Nanobody designs against a cyclase

Target, a cyclase: MSLETNKELIRRFYTEIDAGNIDALDELVDENYLDHSPAPFPGLEASGREGLKQEFRLFWEATPGTHRIEDQVAEGDKVVTRLLCSGTHTGDLPGIPATGNRMEMTATVIHRIENGRIAEKWSDKDVLAMLQQLGVIPAATR

Starting nanobody (sequential numbering, not an antibody scheme): QVQLQESGGGLVQAGGSLRLSCAASGNISDLFLIGWYRQAPGKEREFVAAILSSGELLYADSVKGRFTISRDNAKNTVYLQMNSLKPEDTAVYYCASAFPKYWGQGTQVTVSS

Here is the predicted structure of the unmutated complex.
């Protein structure tokens, strides 16, 4: 049904970006895409689908890795996906030179689907843990 | 080069509040991260709270819900509002930035039971 079709759209979205197929977003993401939880790095464009493509090109080059889907639920026009994101910081991120460190981050993402395309996103990410793994913030000592 | 100077530390009873200020001599908008660290006697320096250049706020678990970080770009100042203080919050508090990395001199916060 439409709920399962919406889940499949999100699964394809993560498959394509993990494969580096950023131009596939032209079919998957609405032109006026809105991200309410943009990446924490300076200088990234946040406007629409093209902004999202620029963001993922940066991450593909700087932190190659994967988005493993741990769980999905869908209701109405929304899909919630629980992720385990991983990568290796081998290229420069804005403000952070490459560290060579491996990182792992959990995320929960809500996508709103409209007209068969991703239109909106809200996410909760463990940004502190990411910055500690990158060495930007010292790890806490217990 | 940016210099960071903390103020607002002092002695306070448990349950009380303090507000720390960090005045910067340069433009804090040029820093990827600016925030607060603390070091208690005999312990290593630990993260407390930070503001990223994106505007995102980060907190250590031990202070979430009690501490609030904020900034005033016009005054080039970062604040740490500390509520519901506990004796384990006793430490020297440092204002610090990353990329570039700068450190303040520290301000003492002592929470008595």
């Amino acid at each position: 049904m439409s709920l399962e079709t919406n889940k499949e759209l999100i699964r394809r979205f993560y498959t394509e970006i993990d494969a580096g197929n950023i131009d596939a977003l032209d079919e998957l993401v609405d032109e006026n895409y809105l991200d309410h939880s943009p990446a924490p790095f300076p200088g990234l464009e946040a406007s629409g689908r093209e902004g999202l493509k620029q963001e993922f090109r940066l991450f593909w080059e700087a932190t190659p890795g994967t988005h493993r889907i741990e769980d999905q639920v869908a209701e109405g026009d929304k899909v919630v996906t629980r992720l385990l994101c991983s990568g290796t910081h081998t290229g420069d991120l804005p403000g952070i030179p490459a560290t060579g460190n491996r990182m792992e981050m959990t995320a929960t993402v809500i996508h709103r689907i409209e007209n068969g395309r991703i239109a909106e996103k809200w996410s909760d990410k463990d940004v502190l843990a990411m910055l500690q793994q990158l060495g930007v913030i010292p790890a806490a000592t217990r | 080069q940016v210099q960071l100077q903390e103020s607002g530390g002092g002695l306070v009873q448990a349950g009380g509040s303090l507000r720390l200020s960090c005045a910067a001599s340069g433009n804090i908008s040029d820093l990827f991260l600016i925030g607060w660290y603390r070091q208690a006697p005999g312990k290593e320096r630990e993260f407390v709270a930070a503001i990223l250049s994106s505007g995102e706020l980060l907190y250590a678990d031990s202070v979430k819900g009690r501490f609030t970080i904020s900034r005033d770009n016009a005054k080039n100042t970062v604040y740490l509002q500390m509520n519901s203080l506990k004796p384990e919050d006793t430490a020297v508090y440092y204002c610090a930035s990353a990329f570039p990395k700068y450190w303040g001199q520290g301000t003492q916060v002592t929470v008595s039971s």

Every structure and outcome here reflects a model's prediction of the interface, and none was measured in the lab.

1. According to the structural model, F32->K with F99->E greatly decreased binding relative to the starting nanobody, the first template. In that template, F32 in CDR1 lay against target F41, I96, L131 and V136, and F99 in CDR3 against target I96, P97 and V136. The candidate could not be placed reliably. Putting charges on this nonpolar surface probably cost both packing and hydration, though neither edit could be blamed individually.

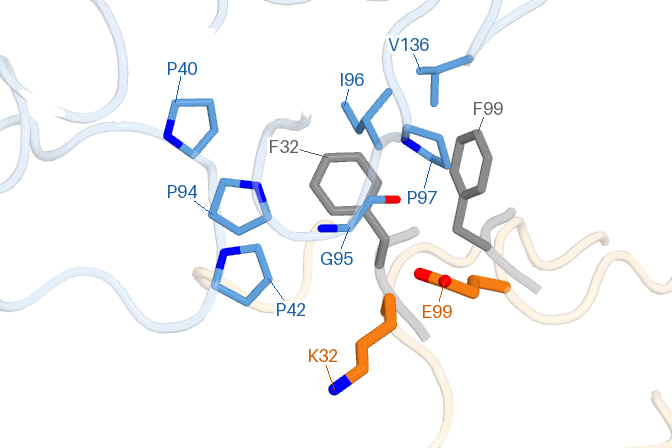
F32->K and F99->E laid onto the template's pose near target P40, P42, I96, P97 and V136, with old side chains gray, new ones orange and target residues blue. Each close-up shows one of several predicted models, with close polar atoms joined by dashes; some don't hold up in repeat predictions, and the text doesn't count them.

2. The variant with L31->F and S53->R was predicted to lose affinity for the target. Binder position 31 in CDR1 made no stable contact with either side chain, and position 53 in CDR2 only grazed target P42, whether serine or arginine. These contacts did not explain the loss.

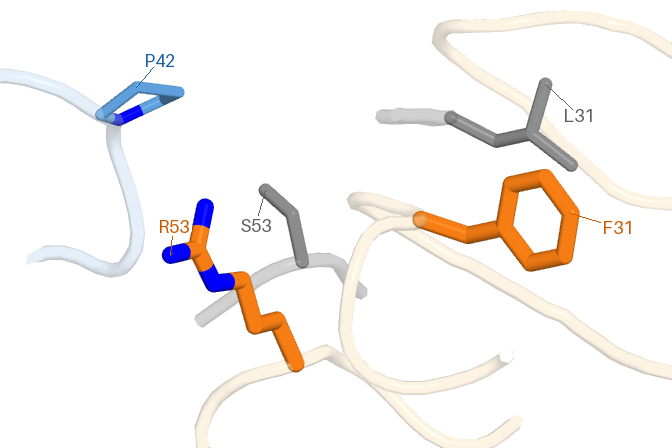
L31->F and S53->R, with target P42.

3. Predicted affinity after S53->R and F99->G was reduced, and the candidate's position on the target became uncertain. Binder S53 had only brushed target P42, whereas F99 had covered target I96, P97 and V136. Glycine has no side chain to fill that space and can loosen a loop, but the arginine may also have contributed.

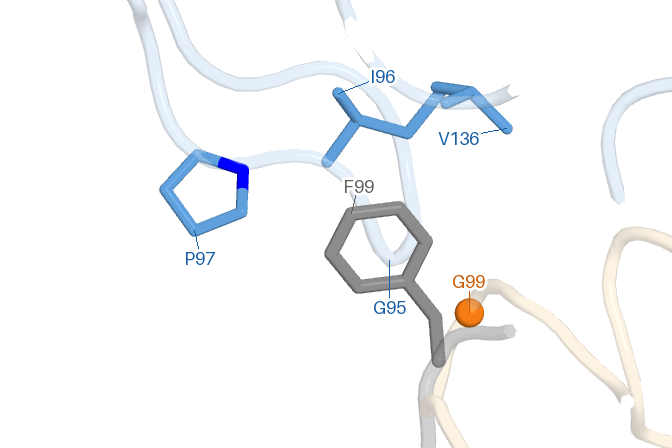
F99->G beside target G95, I96, P97 and V136.

4. Binding was computed for L58->V, which hurt it. In CDR2, the leucine had rested on V127, a helical residue of the target, and the valine candidate gave no dependable pose. Valine is also hydrophobic but is one carbon shorter, so it may have reached the helix less well.

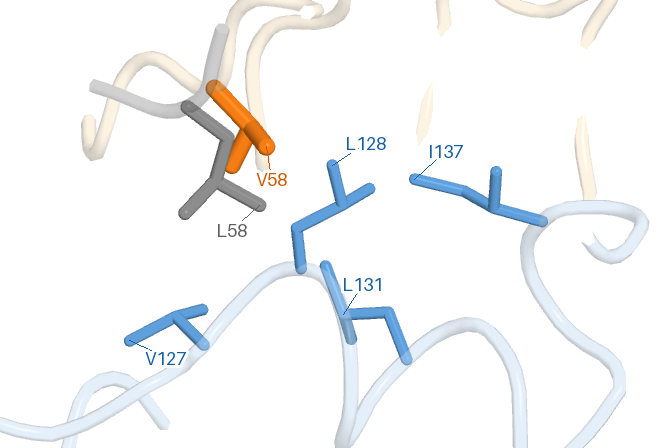
L58->V beside target V127, L128, L131 and I137.

5. With the binder carrying L52->R, its expected affinity fell sharply. The CDR2 leucine had packed against L131 in a target helix, and with arginine the model found no convincing arrangement. A leucine side chain offers nothing to compensate a charge, which probably made arginine costly here.

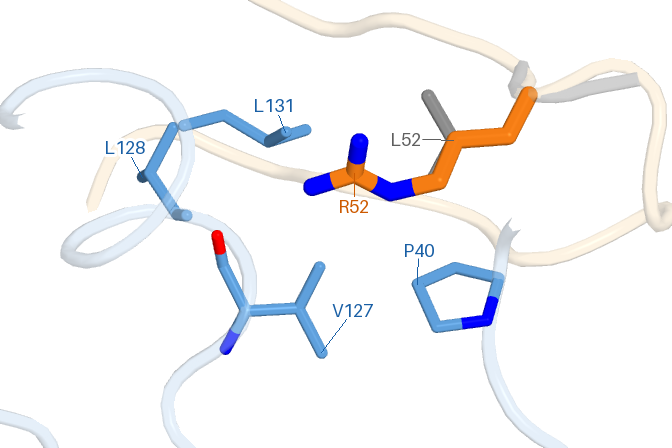
L52->R laid onto the template's pose near target P40, V127, L128 and L131.

6. The model indicated that F32->Q with S53->V strongly decreased binding. No reliable pose remained. The edits replaced a ring touching target F41, I96, L131 and V136 and a serine that just reached target P42. Glutamine is uncharged, so together with candidate 1 this suggested that binder position 32 needed nonpolar bulk, although both tests included a second edit.

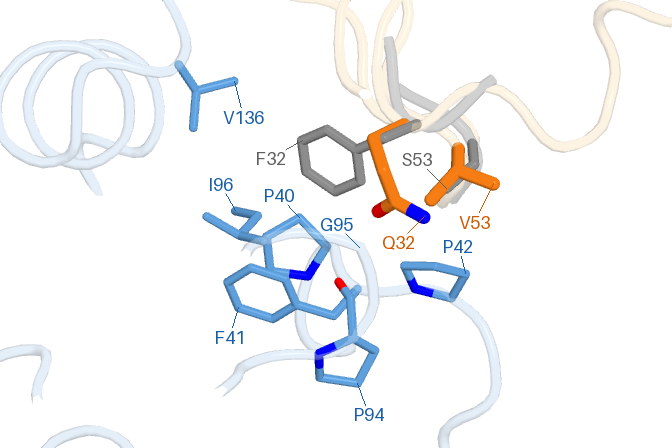
F32->Q and S53->V laid onto the template's pose near target P40, F41, P42, I96 and V136.

7. The L58->I variant was expected to lose affinity. The leucine's contact with target V127 gave way to an uncertain placement of the binder. Isoleucine matches leucine in size, so the shorter reach of valine could not be the whole story. Both replacements branch next to the backbone, a shape that may have fitted this template poorly.

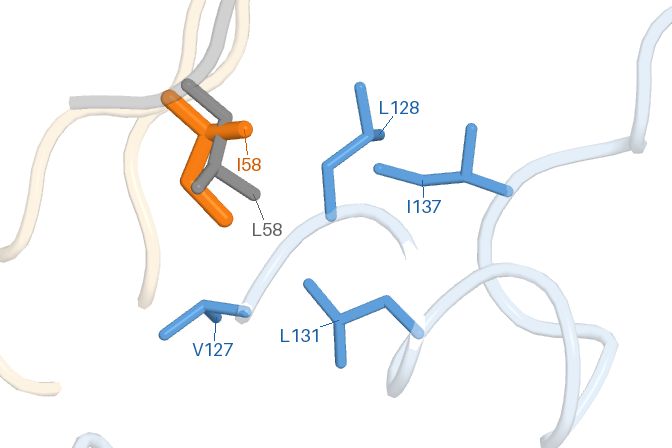
L58->I beside target V127, L128, L131 and I137.

8. Computed affinity after E56->F and K101->E was greatly improved, and this candidate became the template. In CDR2, E56 had only skimmed target P40 and V127, while F56 packed against both and against target P38. Binder L58 also gained a contact with target L128. In CDR3, K101 had had no stable partner, and E101 lightly touched target P138. Aromatic rings pack well on prolines, making F56 a plausible source of the gain, though the two edits were not separated.

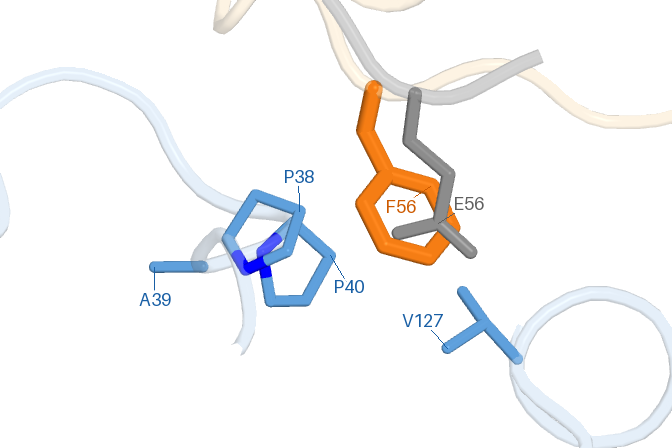
E56->F beside target P38, A39, P40 and V127.

9. Binding was modelled for L58->V with F99->N, which neither clearly helped nor hurt, so the template stayed. Binder V58 kept target L128 but lost V127. N99 traded packing on target I96, P97 and V136 for a hydrogen bond to the backbone of target G95. Elsewhere, binder L33 gained target V136, and target P42 lost binder F32 but gained S54. The new contacts may have offset the lost ones, and the stronger template may have tolerated valine better than the original did.

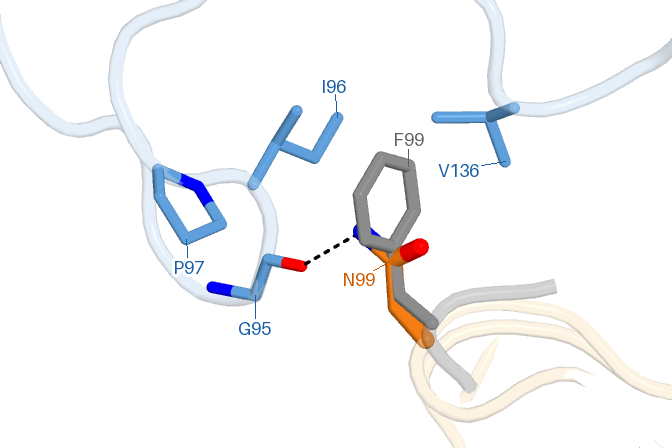
F99->N beside target G95, I96, P97 and V136.

10. When the binder carried S54->L and A98->V, its predicted affinity dropped steeply, and no trustworthy pose emerged. S54 in CDR2 had hydrogen-bonded to the backbone of target P40 and lain against target F41, while A98 in CDR3 had touched target V136. Leucine lacks a hydroxyl for hydrogen bonding, and either larger side chain could have crowded a close fit.

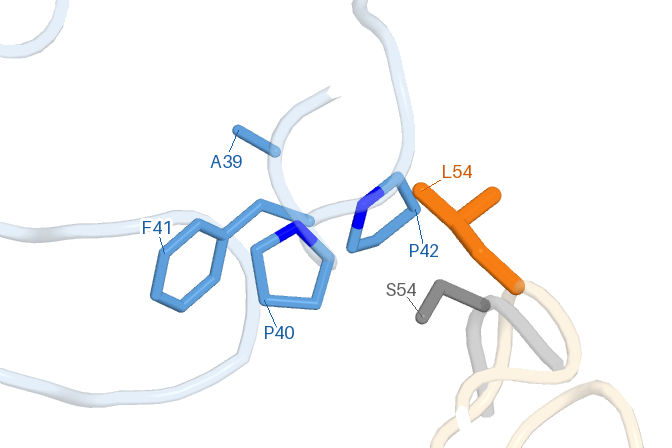
S54->L beside target A39, P40, F41 and P42.

11. According to the model, L58->P decreased binding by a large margin. The leucine had spanned target V127 and L128, whereas the proline candidate could not be positioned with confidence. Proline has little reach, lacks a backbone NH and restricts the chain's geometry, so it may have distorted the end of CDR2 as well as giving up packing.

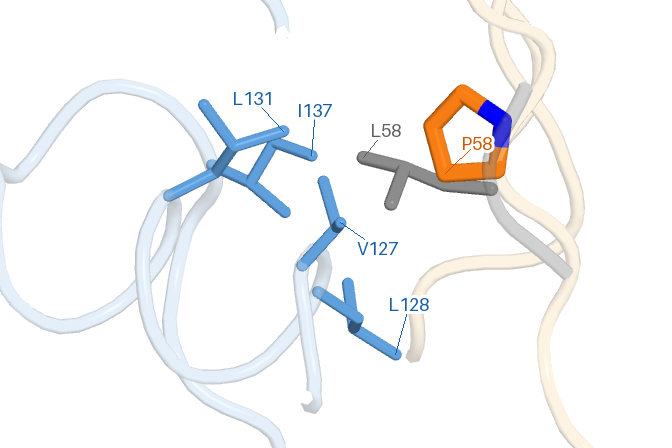
L58->P beside target V127, L128, L131 and I137.

12. The F56->L variant was predicted to lose affinity. Binder L56 still met target V127 but no longer packed on target P38 or P40. This single edit showed the value of the phenylalanine in the model. Its broad ring apparently bridged the proline loop and the helix in a way the smaller leucine could not.

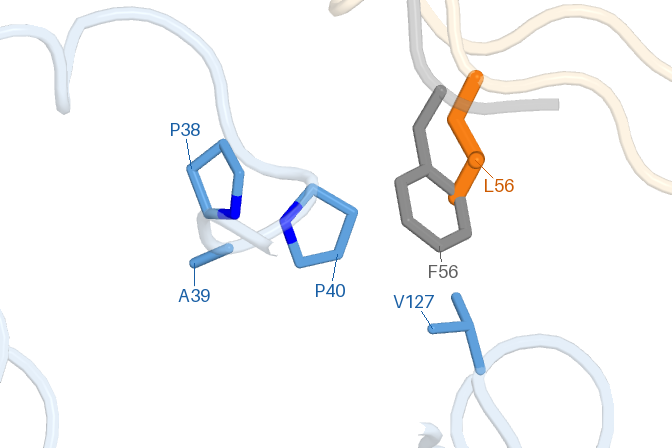
F56->L beside target P38, A39, P40 and V127.

13. Expected affinity after L52->R, now applied to the newer template, was greatly reduced. Here the binder's leucine had touched target P40 as well as L131, and arginine again left the pose unresolved. The same result on two templates supported the inference that this nonpolar spot could not accommodate a long, charged side chain.

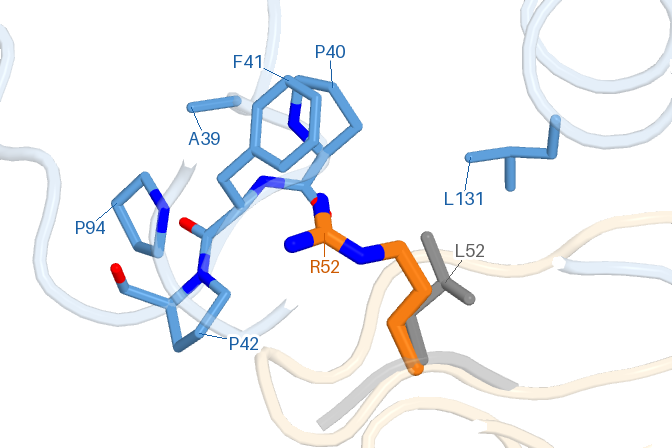
L52->R laid onto the template's pose near target P40, F41, P42 and L131.

14. Binding was computed for S29->L with L31->F, which helped, and the candidate became the template. Neither CDR1 position had a lasting contact with the target before or after. Binder L33 gained target V136, while binder L52 lost target L131. An indirect effect on the shape of CDR1 was possible, but the contacts gave no clear explanation. F31 had also been part of the weaker candidate 2, so it could not be credited alone.

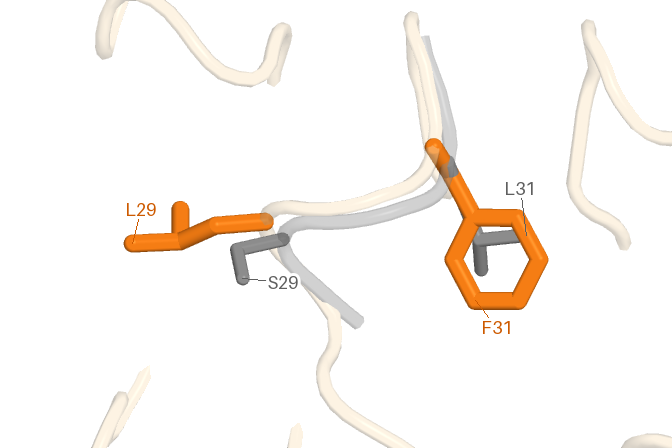
S29->L and L31->F, with no target residue near enough to be drawn.

15. With the binder carrying F31->L and F99->G, its modelled affinity fell. Position 31 stayed clear of the target. G99 only grazed target G95, giving up the ring's contacts with target I96, P97 and V136. Binder L33 lost target V136, although framework residue W103 gained target P138. As in candidate 3, the missing side chain at 99 was a likely cause, but a second edit again left this open.

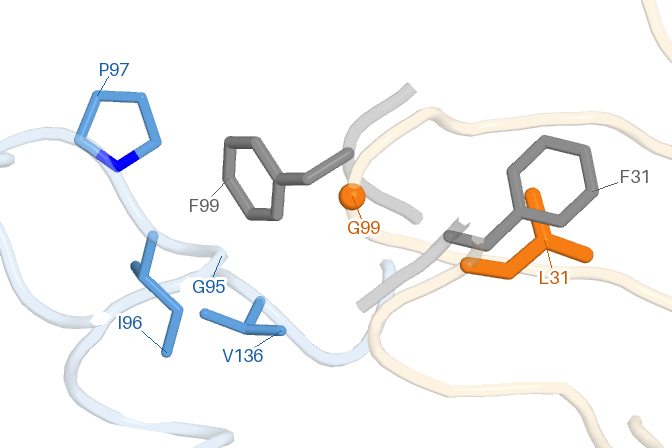
F31->L and F99->G, with target G95, I96, P97 and V136.

16. The structural model indicated that F99->L increased binding, and this candidate became the template. Binder L99 kept the contacts with target I96 and V136 and dropped the one with P97. Position 99 therefore did not need an aromatic ring. Leucine may have fitted more comfortably against the two aliphatic side chains, though the contacts alone did not account for the gain.

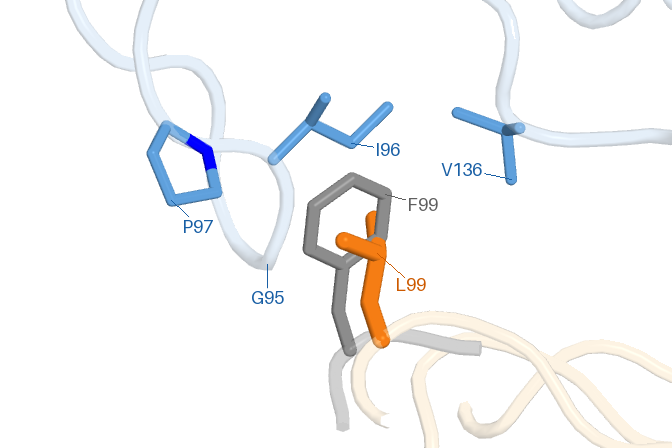
F99->L beside target G95, I96, P97 and V136.

17. The variant with S53->R and F56->I was expected to lose a great deal of affinity. Binder R53, like the serine, only brushed target P42. I56 kept target P40 but lost P38 and V127. Binder S54 also lost its hydrogen bond to the target P40 backbone, and binder F32 lost target G95. Removing the ring probably unsettled CDR2, consistent with candidate 12, although the arginine may have added to the loss.

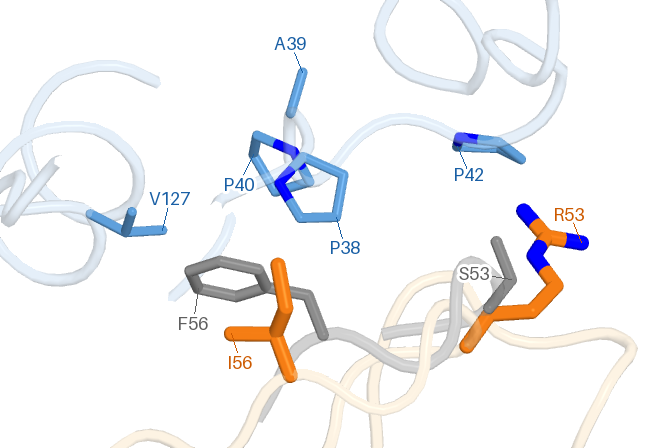
S53->R and F56->I, with target P38, A39, P40, P42 and V127.

The best design was candidate 16, which carried S29->L, L31->F, E56->F, F99->L and K101->E. It had a confidently modelled interface and was predicted to bind far better than the starting nanobody.

Final sequence: QVQLQESGGGLVQAGGSLRLSCAASGNILDFFLIGWYRQAPGKEREFVAAILSSGFLLYADSVKGRFTISRDNAKNTVYLQMNSLKPEDTAVYYCASALPEYWGQGTQVTVSS

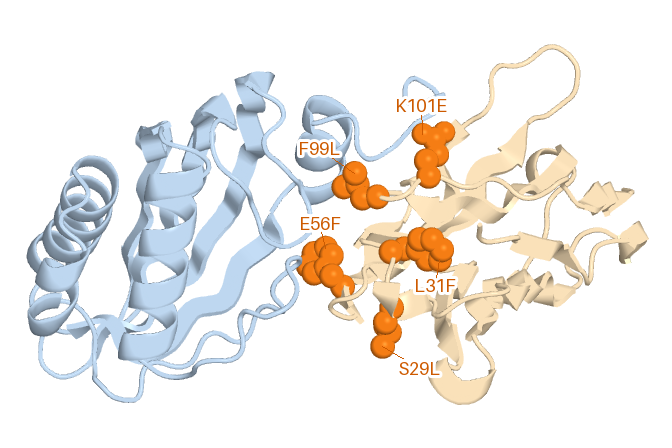
The final complex, with the target pale blue, the binder pale orange and the side chains that differ from the start as orange spheres.

The predictions favored a binder that covered the target's nonpolar loops and helix with well-fitted hydrophobic side chains. Binder F32 sat centrally, against target F41, P42, G95, I96, L131 and V136. Position 56 did best with an aromatic ring spanning target P38, P40 and V127. Leucine was favored at 52 against target P40, at 58 against V127 and L128, and at 99 against I96 and V136. Binder L33, Y37, F47 and W103, never edited, together covered target L128 and V136 to P138.

Small residues were retained at binder positions 54 and 98, where S54 hydrogen-bonded to the backbone of target A39 and P40 and A98 touched target V136. Binder E101 formed a salt bridge with target R142, though its contribution was not isolated. The L29 and F31 pair was favored without touching the target.

The predictions argued against arginine at binder position 52, aliphatic replacements for F56, and proline at 58, where valine and isoleucine also offered no advantage. Less certainly, because these edits came in pairs, they disfavored polar or charged residues at 32, glycine or glutamate at 99, arginine at 53, and enlarging 54 and 98 together.